# An antibody Fv against a cyclophilin-like domain

The target was a cyclophilin-like domain-containing protein from Bacillota: MPAAEQLVRVTDSQGTTLTLHLNGSPAAKDLCAQLPLDIAVENYSTNEKIFYPPKKLNTADTPMAKPKVGMVAYYAPWDDVVLFYAPLNGGELYELGYVEEDAGQIEKLSGTLHIEQVHP

The starting Fv, numbered sequentially along each chain: VH: EVQLEESGPELVKPGASVKISCKASGYTLDDFLTNWLRQKPGQGLEWIGWVWLGISNYNEKFKDKATLTADTSSSIVYMHLSSLTSDDNAVYFCTRATLFQTFDYWGEGTLLTVSS VL: DILMTQTPLSLPVSLGDQASISCRSSQSLVFQNGINPLEWYLQKPGQSPTLLIYKASDRYSGVPDRFSGSGSGTDFTLKISRVEAEDLGVYYCFQNRDGPLTFGAGTKLEVK

Every structure and binding outcome here was computed, with no experimental measurement behind it.

## The heavy-chain loops and light CDR-L1

Trial 1 combined heavy D31T, heavy W52Y and light I35V. Heavy D31 had formed a salt bridge with target K66, heavy W52 lay against target P87, and light I35 against target W78. Modelled with the target, the variant was seemingly a weaker binder. It had no reliable pose to inspect, though threonine could not have kept the salt bridge.

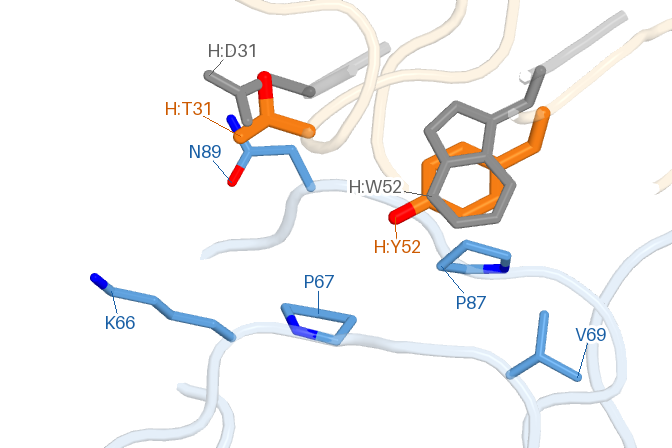
Heavy D31T and W52Y near target K66, P87 and N89, with old side chains gray, new ones orange and target residues blue. Throughout, dashed lines are the polar contacts of just the one model drawn; a bond that most other predictions lack is treated as absent in the text.

Trial 2 made heavy F32I, light N33M and light N96D. The old residues had, respectively, contacted target N89, rested on target Y52 and W78, and grazed target Y44 and S45. With these mutations, the predicted complex seemed more loosely bound. Its placement was too uncertain to reveal why.

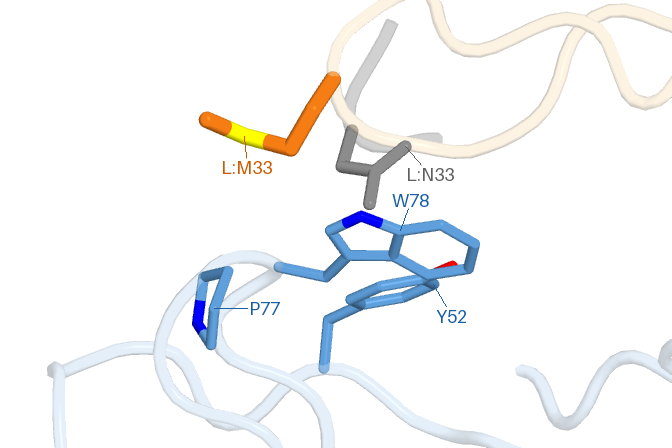
Light N33M beside target Y52, P77 and W78.

Trial 3 made heavy N57V, light F31L and light Q32L. Heavy N57 had brushed target T46 and E107, light F31 had packed against target Y44, I50 and W78, and light Q32 against target E42 and Y52. Predicted binding rose sharply, and this design became the baseline. Light L31 traded target I50 for E42, while light L32 kept its position's partners and added a backbone hydrogen bond to target E42. Heavy V57 remained marginal; elsewhere, heavy W52 gained contacts and heavy D31 lost its salt bridge. The leucines may have fitted the aromatic patch better, but no mutation was tested alone.

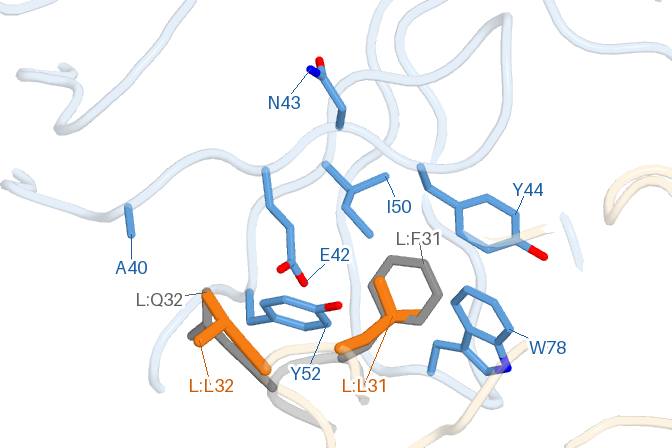
Light F31L and Q32L among target E42, Y44, I50, Y52 and W78.

## Around target P87 and Y75

Trial 4 made heavy W52V, heavy I55Y and light I35V. Heavy W52 had covered target P67, K68 and Y85 through P87, heavy I55 touched target V69, and light I35 touched target W78. The modelled variant was seemingly no different as a binder, so the baseline stayed. Heavy V52 held only target P87, heavy Y55 reached target V69 and P87, and light V35 kept its partner. The larger tyrosine and a restored heavy D31 salt bridge may have offset the missing tryptophan.

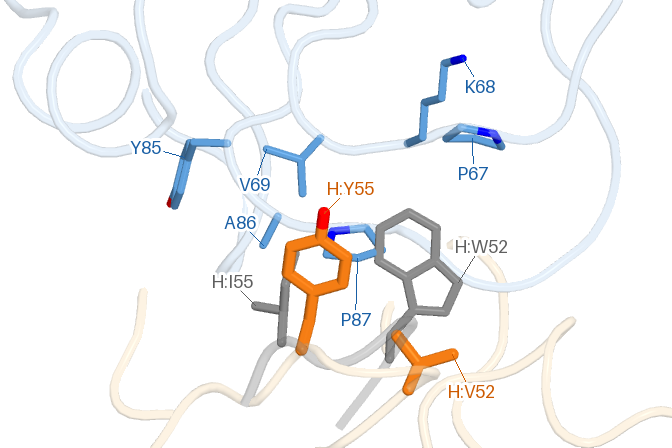
Heavy W52V and I55Y near target P67, V69, Y85 and P87.

Trial 5 tested heavy W52Y alone, replacing that same broadly packed tryptophan. The predicted complex seemed far more loosely bound, and no dependable pose emerged. Lost surface alone was a poor explanation, since the smaller valine had been tolerated in trial 4. The effect of this position probably depended on its neighbors.

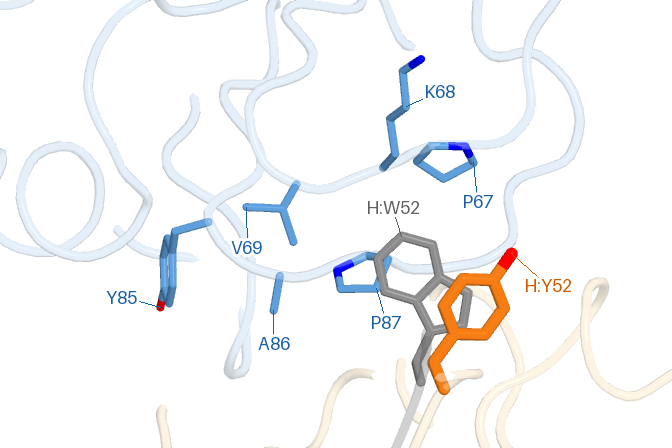
Heavy W52Y near target P67, K68, Y85, A86 and P87.

Trial 6 made heavy D31Q, heavy F100Y and light P37Q. Heavy D31 now only skimmed target P87 through N89. Heavy F100 sat against target Y44, Y75 and W78, with a backbone hydrogen bond to Y44, which light P37 also touched. Predicted binding fell steeply against the baseline. Heavy Y100 hydrogen-bonded to target Y75 but left Y44, light Q37 hydrogen-bonded to target Y44, and heavy Q31 stayed peripheral. Heavy Q101 also lost its bond to target T46. The new polar groups may not have repaid the cost of shedding water in this aromatic cluster.

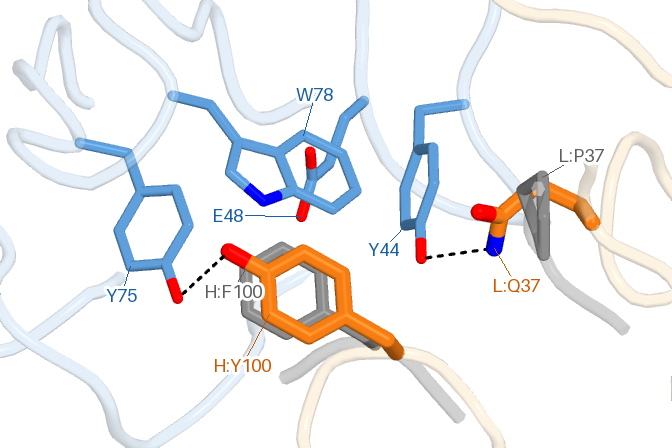
Heavy F100Y and light P37Q among target Y44, Y75 and W78.

Trial 7 made heavy D30T, W52Y and L99K. Heavy D30 had grazed target P67 and P87, and heavy W52 still spanned that region. Heavy L99 had packed on target Y75, A86 and P87, its backbone bonding to N89. In the model this variant was seemingly a stronger binder, and it became the baseline. Heavy T30 made no lasting contact, and heavy Y52 lay along target P87, L88 and N89. Heavy K99 rested on target Y75, L88 and G91, hydrogen-bonding to the G91 backbone. Since heavy W52Y alone had been costly, its companions probably allowed a different fit against this target loop.

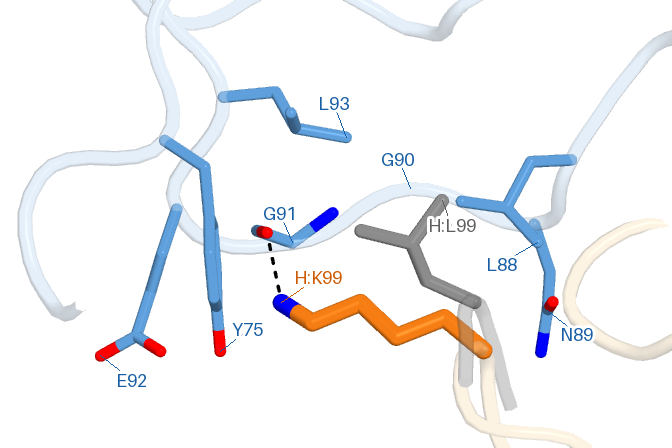
Heavy L99K beside target Y75, L88, N89 and G91.

## The target's L88 loop and W78

Trial 8 made heavy F32K, heavy L33S and light N33W. Heavy F32 had only brushed target N89, heavy L33 packed on target L88 and N89, and light N33 on target Y52. With these mutations, the computed complex seemed more loosely bound. Heavy K32 remained marginal, heavy S33 hardly reached the loop, and heavy K99 stopped packing on target Y75 and L88. Light W33 packed on target W78 and bonded to its backbone, but this perhaps could not compensate for the thinner heavy-chain packing.

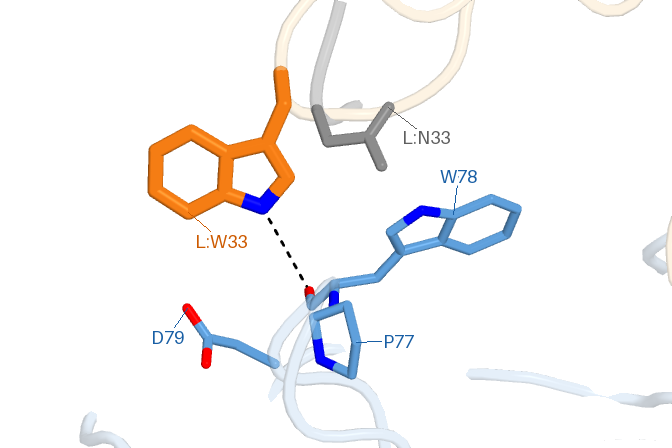
Light N33W near target P77, W78 and D79, with the old binder laid onto the new pose.

Trial 9 made heavy Y52W, heavy K99Y and light D98N. Heavy Y52 and K99 had shared the target's L88 loop, and light D98 hydrogen-bonded to target N43. Predicted binding dropped far below the baseline. Light N98 kept that bond, but heavy W52 shifted to target P67 and P87, and heavy Y99 to target E48 and Y75. Heavy L33 also let go of target L88 and N89, suggesting that the bulkier pair had disrupted the fit around the loop.

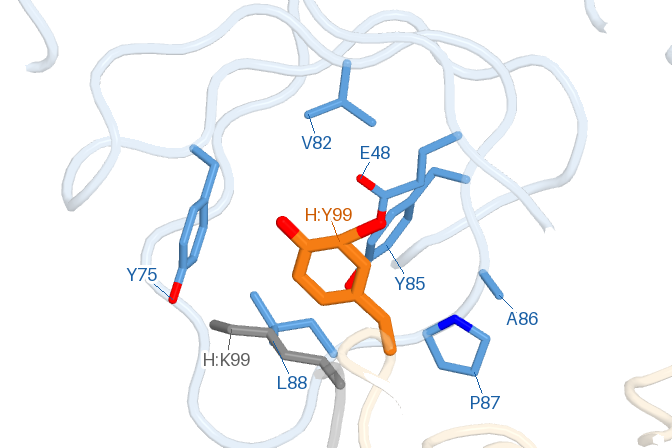
Heavy K99Y among target E48, Y75, P87 and L88.

Trial 10 tested heavy K99N alone, replacing the lysine that touched target Y75, L88 and G91. The modelled variant was seemingly no different as a binder, and lysine was retained. Asparagine packed on target L88 and hydrogen-bonded to the backbone of target N89 and G90. Positive charge therefore looked dispensable, perhaps because a neutral donor could serve the loop equally well.

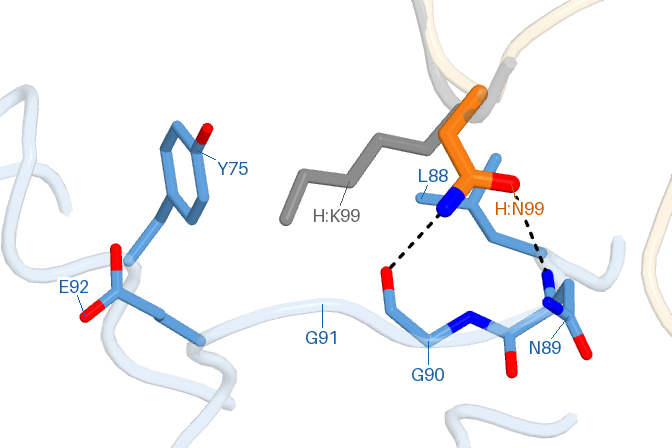
Heavy K99N beside target L88, N89, G90 and G91.

## Target E42 and the surrounding contacts

Trial 11 made heavy Y52G, light L32H and light N33E. Heavy Y52 had lined target P87 through N89, light L32 touched target E42 and Y52, and light N33 shared target Y52. The predicted complex seemed much more loosely bound and had no trustworthy pose. Removing a ring while placing a carboxylate near target E42 could have harmed both sides of the interface.

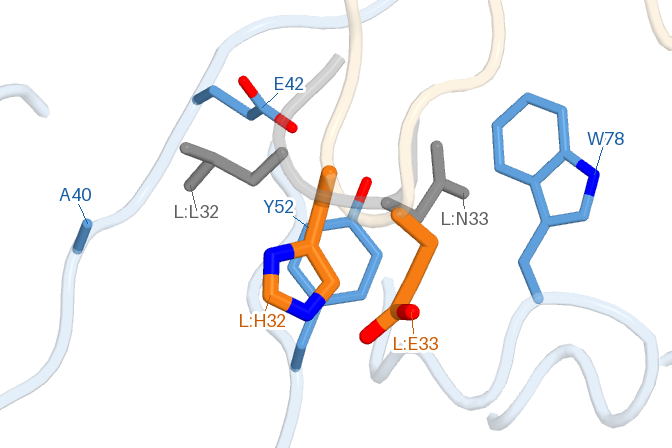
Light L32H and N33E near target E42, Y52 and W78, with the variant laid onto the earlier design's pose.

Trial 12 made heavy V57G, light L32S and light R97V. Heavy V57 had skimmed target T46 and A86, and light L32 lay against target E42 and Y52. Light R97 had formed a salt bridge with target E42 and hydrogen bonds to the backbone of N43 and S45. Predicted binding was far down on the baseline. Heavy G57 lost touch, light S32 added a hydrogen bond to target E42, and light V97 still bonded to target N43 and S45 through its backbone. Losing the E42 salt bridge was a plausible cause, although heavy K99 gained one with target E48 and heavy W50 lost its bond to target T46.

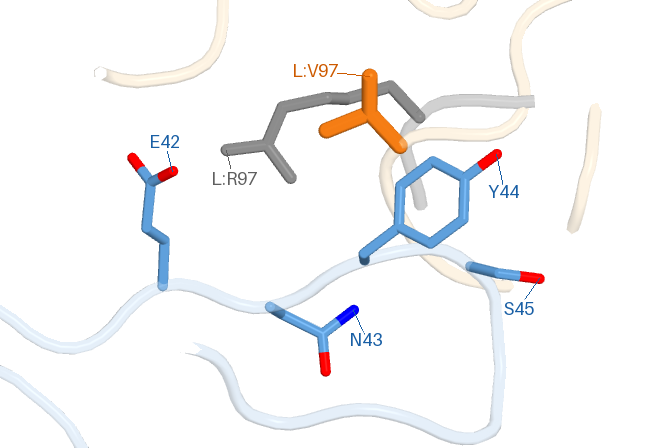
Light R97V beside target E42, N43, Y44 and S45.

Trial 13 made heavy Y52R, light R97D and light L101T. These replaced the ring on target P87 through N89, the partner of target E42, and a leucine against target T46. The modelled variant was seemingly a much weaker binder. No pose was convincing, so repulsion between light D97 and target E42 remained only one possibility.

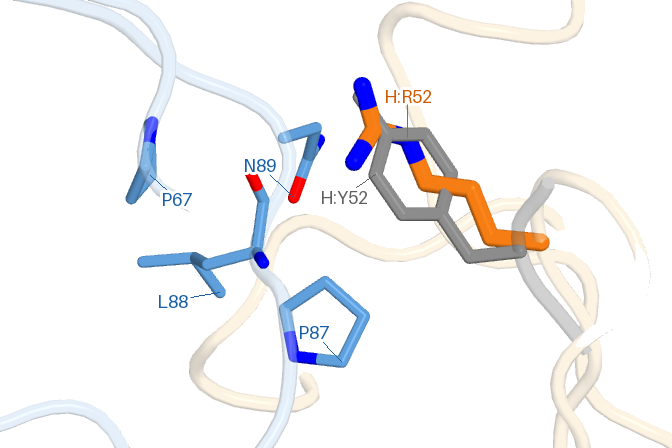
Heavy Y52R near target P87, L88 and N89, with the variant laid onto the earlier design's pose.

Trial 14 made heavy D31Y, heavy K99V and light R97Y. Heavy D31 had bonded to target N89 through its backbone, heavy K99 reached target G91, and light R97 paired with target E42. With these mutations, the computed complex seemed far more loosely bound. Its geometry was unresolved, but valine could not donate lysine's hydrogen bond, nor tyrosine supply arginine's charge.

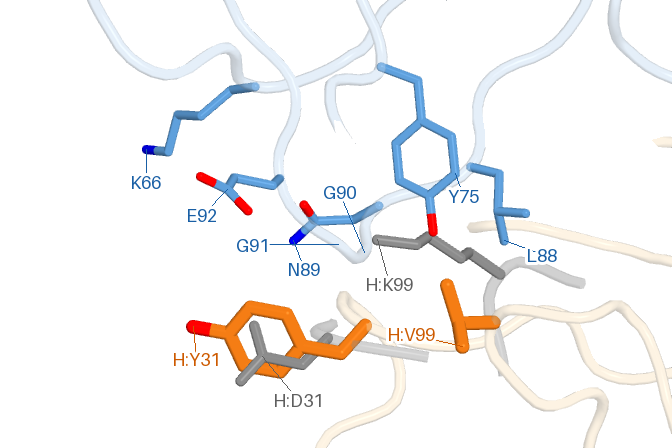
Heavy K99V and D31Y near target K66, Y75, L88, N89 and G91.

Trial 15 made heavy K99V, light L31E and light N33D. Heavy K99 had held the target's L88 loop, light L31 packed on target E42, Y44 and W78, and light N33 on target Y52. Predicted binding fell heavily, again without a reliable pose. Acidic side chains near target E42 and its aromatic neighbors were probably a poor match, though the valine may also have contributed.

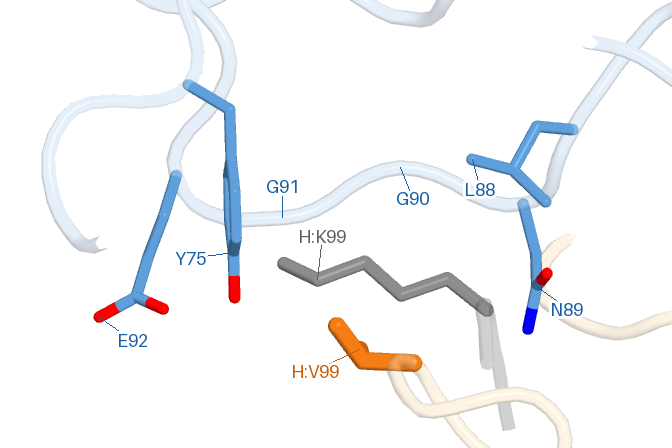
Heavy K99V near target Y75, L88 and G91, with the variant laid onto the earlier design's pose.

Trial 16 made heavy L33F, light I35V and light R97N. The old residues had engaged target L88 and N89, target W78, and target E42, N43 and S45, respectively. In the model the variant was seemingly a far weaker binder. Heavy F33 and light V35 kept their partners, light N97 bonded to target N43 and S45, and light N96 gained contacts with target S45. The missing salt bridge to target E42 was the clearest loss and the likeliest explanation.

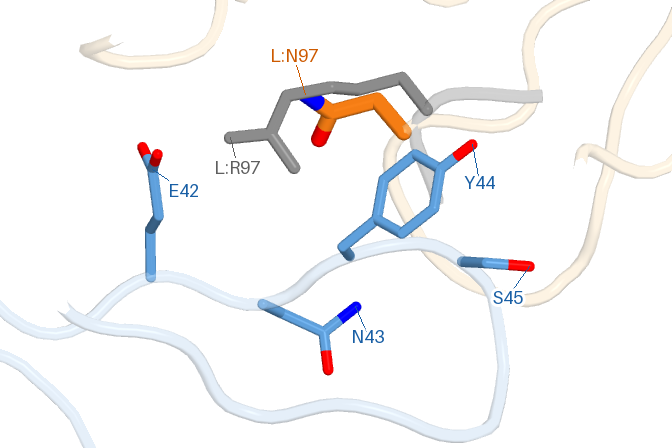
Light R97N beside target E42, N43, Y44 and S45.

## Heavy CDR-H2 beside target Y85

Trial 17 tested heavy I55Y alone, where isoleucine had touched only target P87. The predicted complex seemed more tightly bound, and the mutation was kept. Tyrosine packed on target V69, A86 and P87 and hydrogen-bonded to the backbone of target Y85. Its ring probably covered nonpolar surface beyond isoleucine's reach while its hydroxyl found a partner. The level result in trial 4 may have masked this benefit or reflected different neighbors.

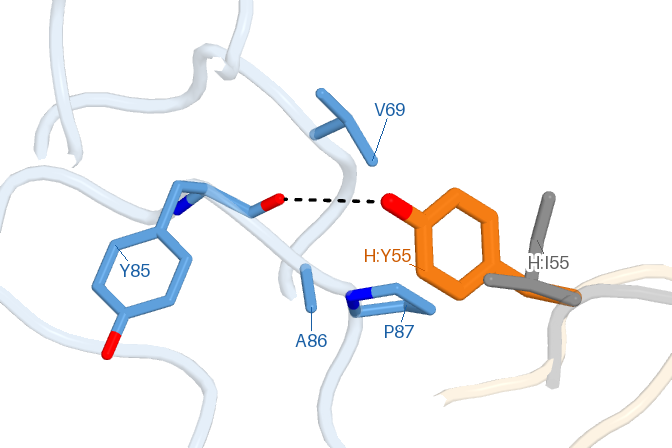
Heavy I55Y against target V69, Y85, A86 and P87.

## What this target wants from a binder

The best design came from trial 17 and carried heavy D30T, W52Y, I55Y, N57V and L99K with light F31L and Q32L. It was predicted to bind far better than the start, with a confidently modelled interface.

Its sequence: VH: EVQLEESGPELVKPGASVKISCKASGYTLTDFLTNWLRQKPGQGLEWIGWVYLGYSVYNEKFKDKATLTADTSSSIVYMHLSSLTSDDNAVYFCTRATKFQTFDYWGEGTLLTVSS VL: DILMTQTPLSLPVSLGDQASISCRSSQSLVLLNGINPLEWYLQKPGQSPTLLIYKASDRYSGVPDRFSGSGSGTDFTLKISRVEAEDLGVYYCFQNRDGPLTFGAGTKLEVK

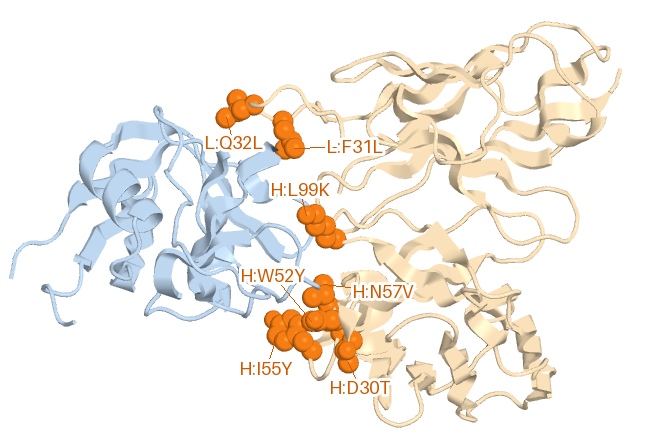
The final complex, with the target pale blue, the binder pale orange and side chains that differ from the start as orange spheres.

The predictions favored nonpolar cover for target Y44, Y52 and W78, supplied by light L31, L32 and I35 and heavy F100. They also favored light R97 opposite target E42: every variant replacing it fared far worse, although each carried other mutations. Light R97 and G99 bonded to the backbone of target S45, while heavy W47, heavy W50 and light L101 surrounded target T46.

Along target Y85 through N89, the predictions favored tyrosine at heavy 55, the only gain isolated to one mutation. Tyrosine at heavy 52 belonged to an improvement only alongside heavy T30 and K99. At heavy 99, lysine and asparagine served about equally as hydrogen-bond donors.

The models argued against combinations that put acids near target E42, added polar groups around target Y44, shrank heavy L33, or placed valine or tyrosine at heavy 99. Extra hydrogen bonds alone did not ensure better predicted binding; the favored designs combined them with nonpolar packing and kept the E42 salt bridge.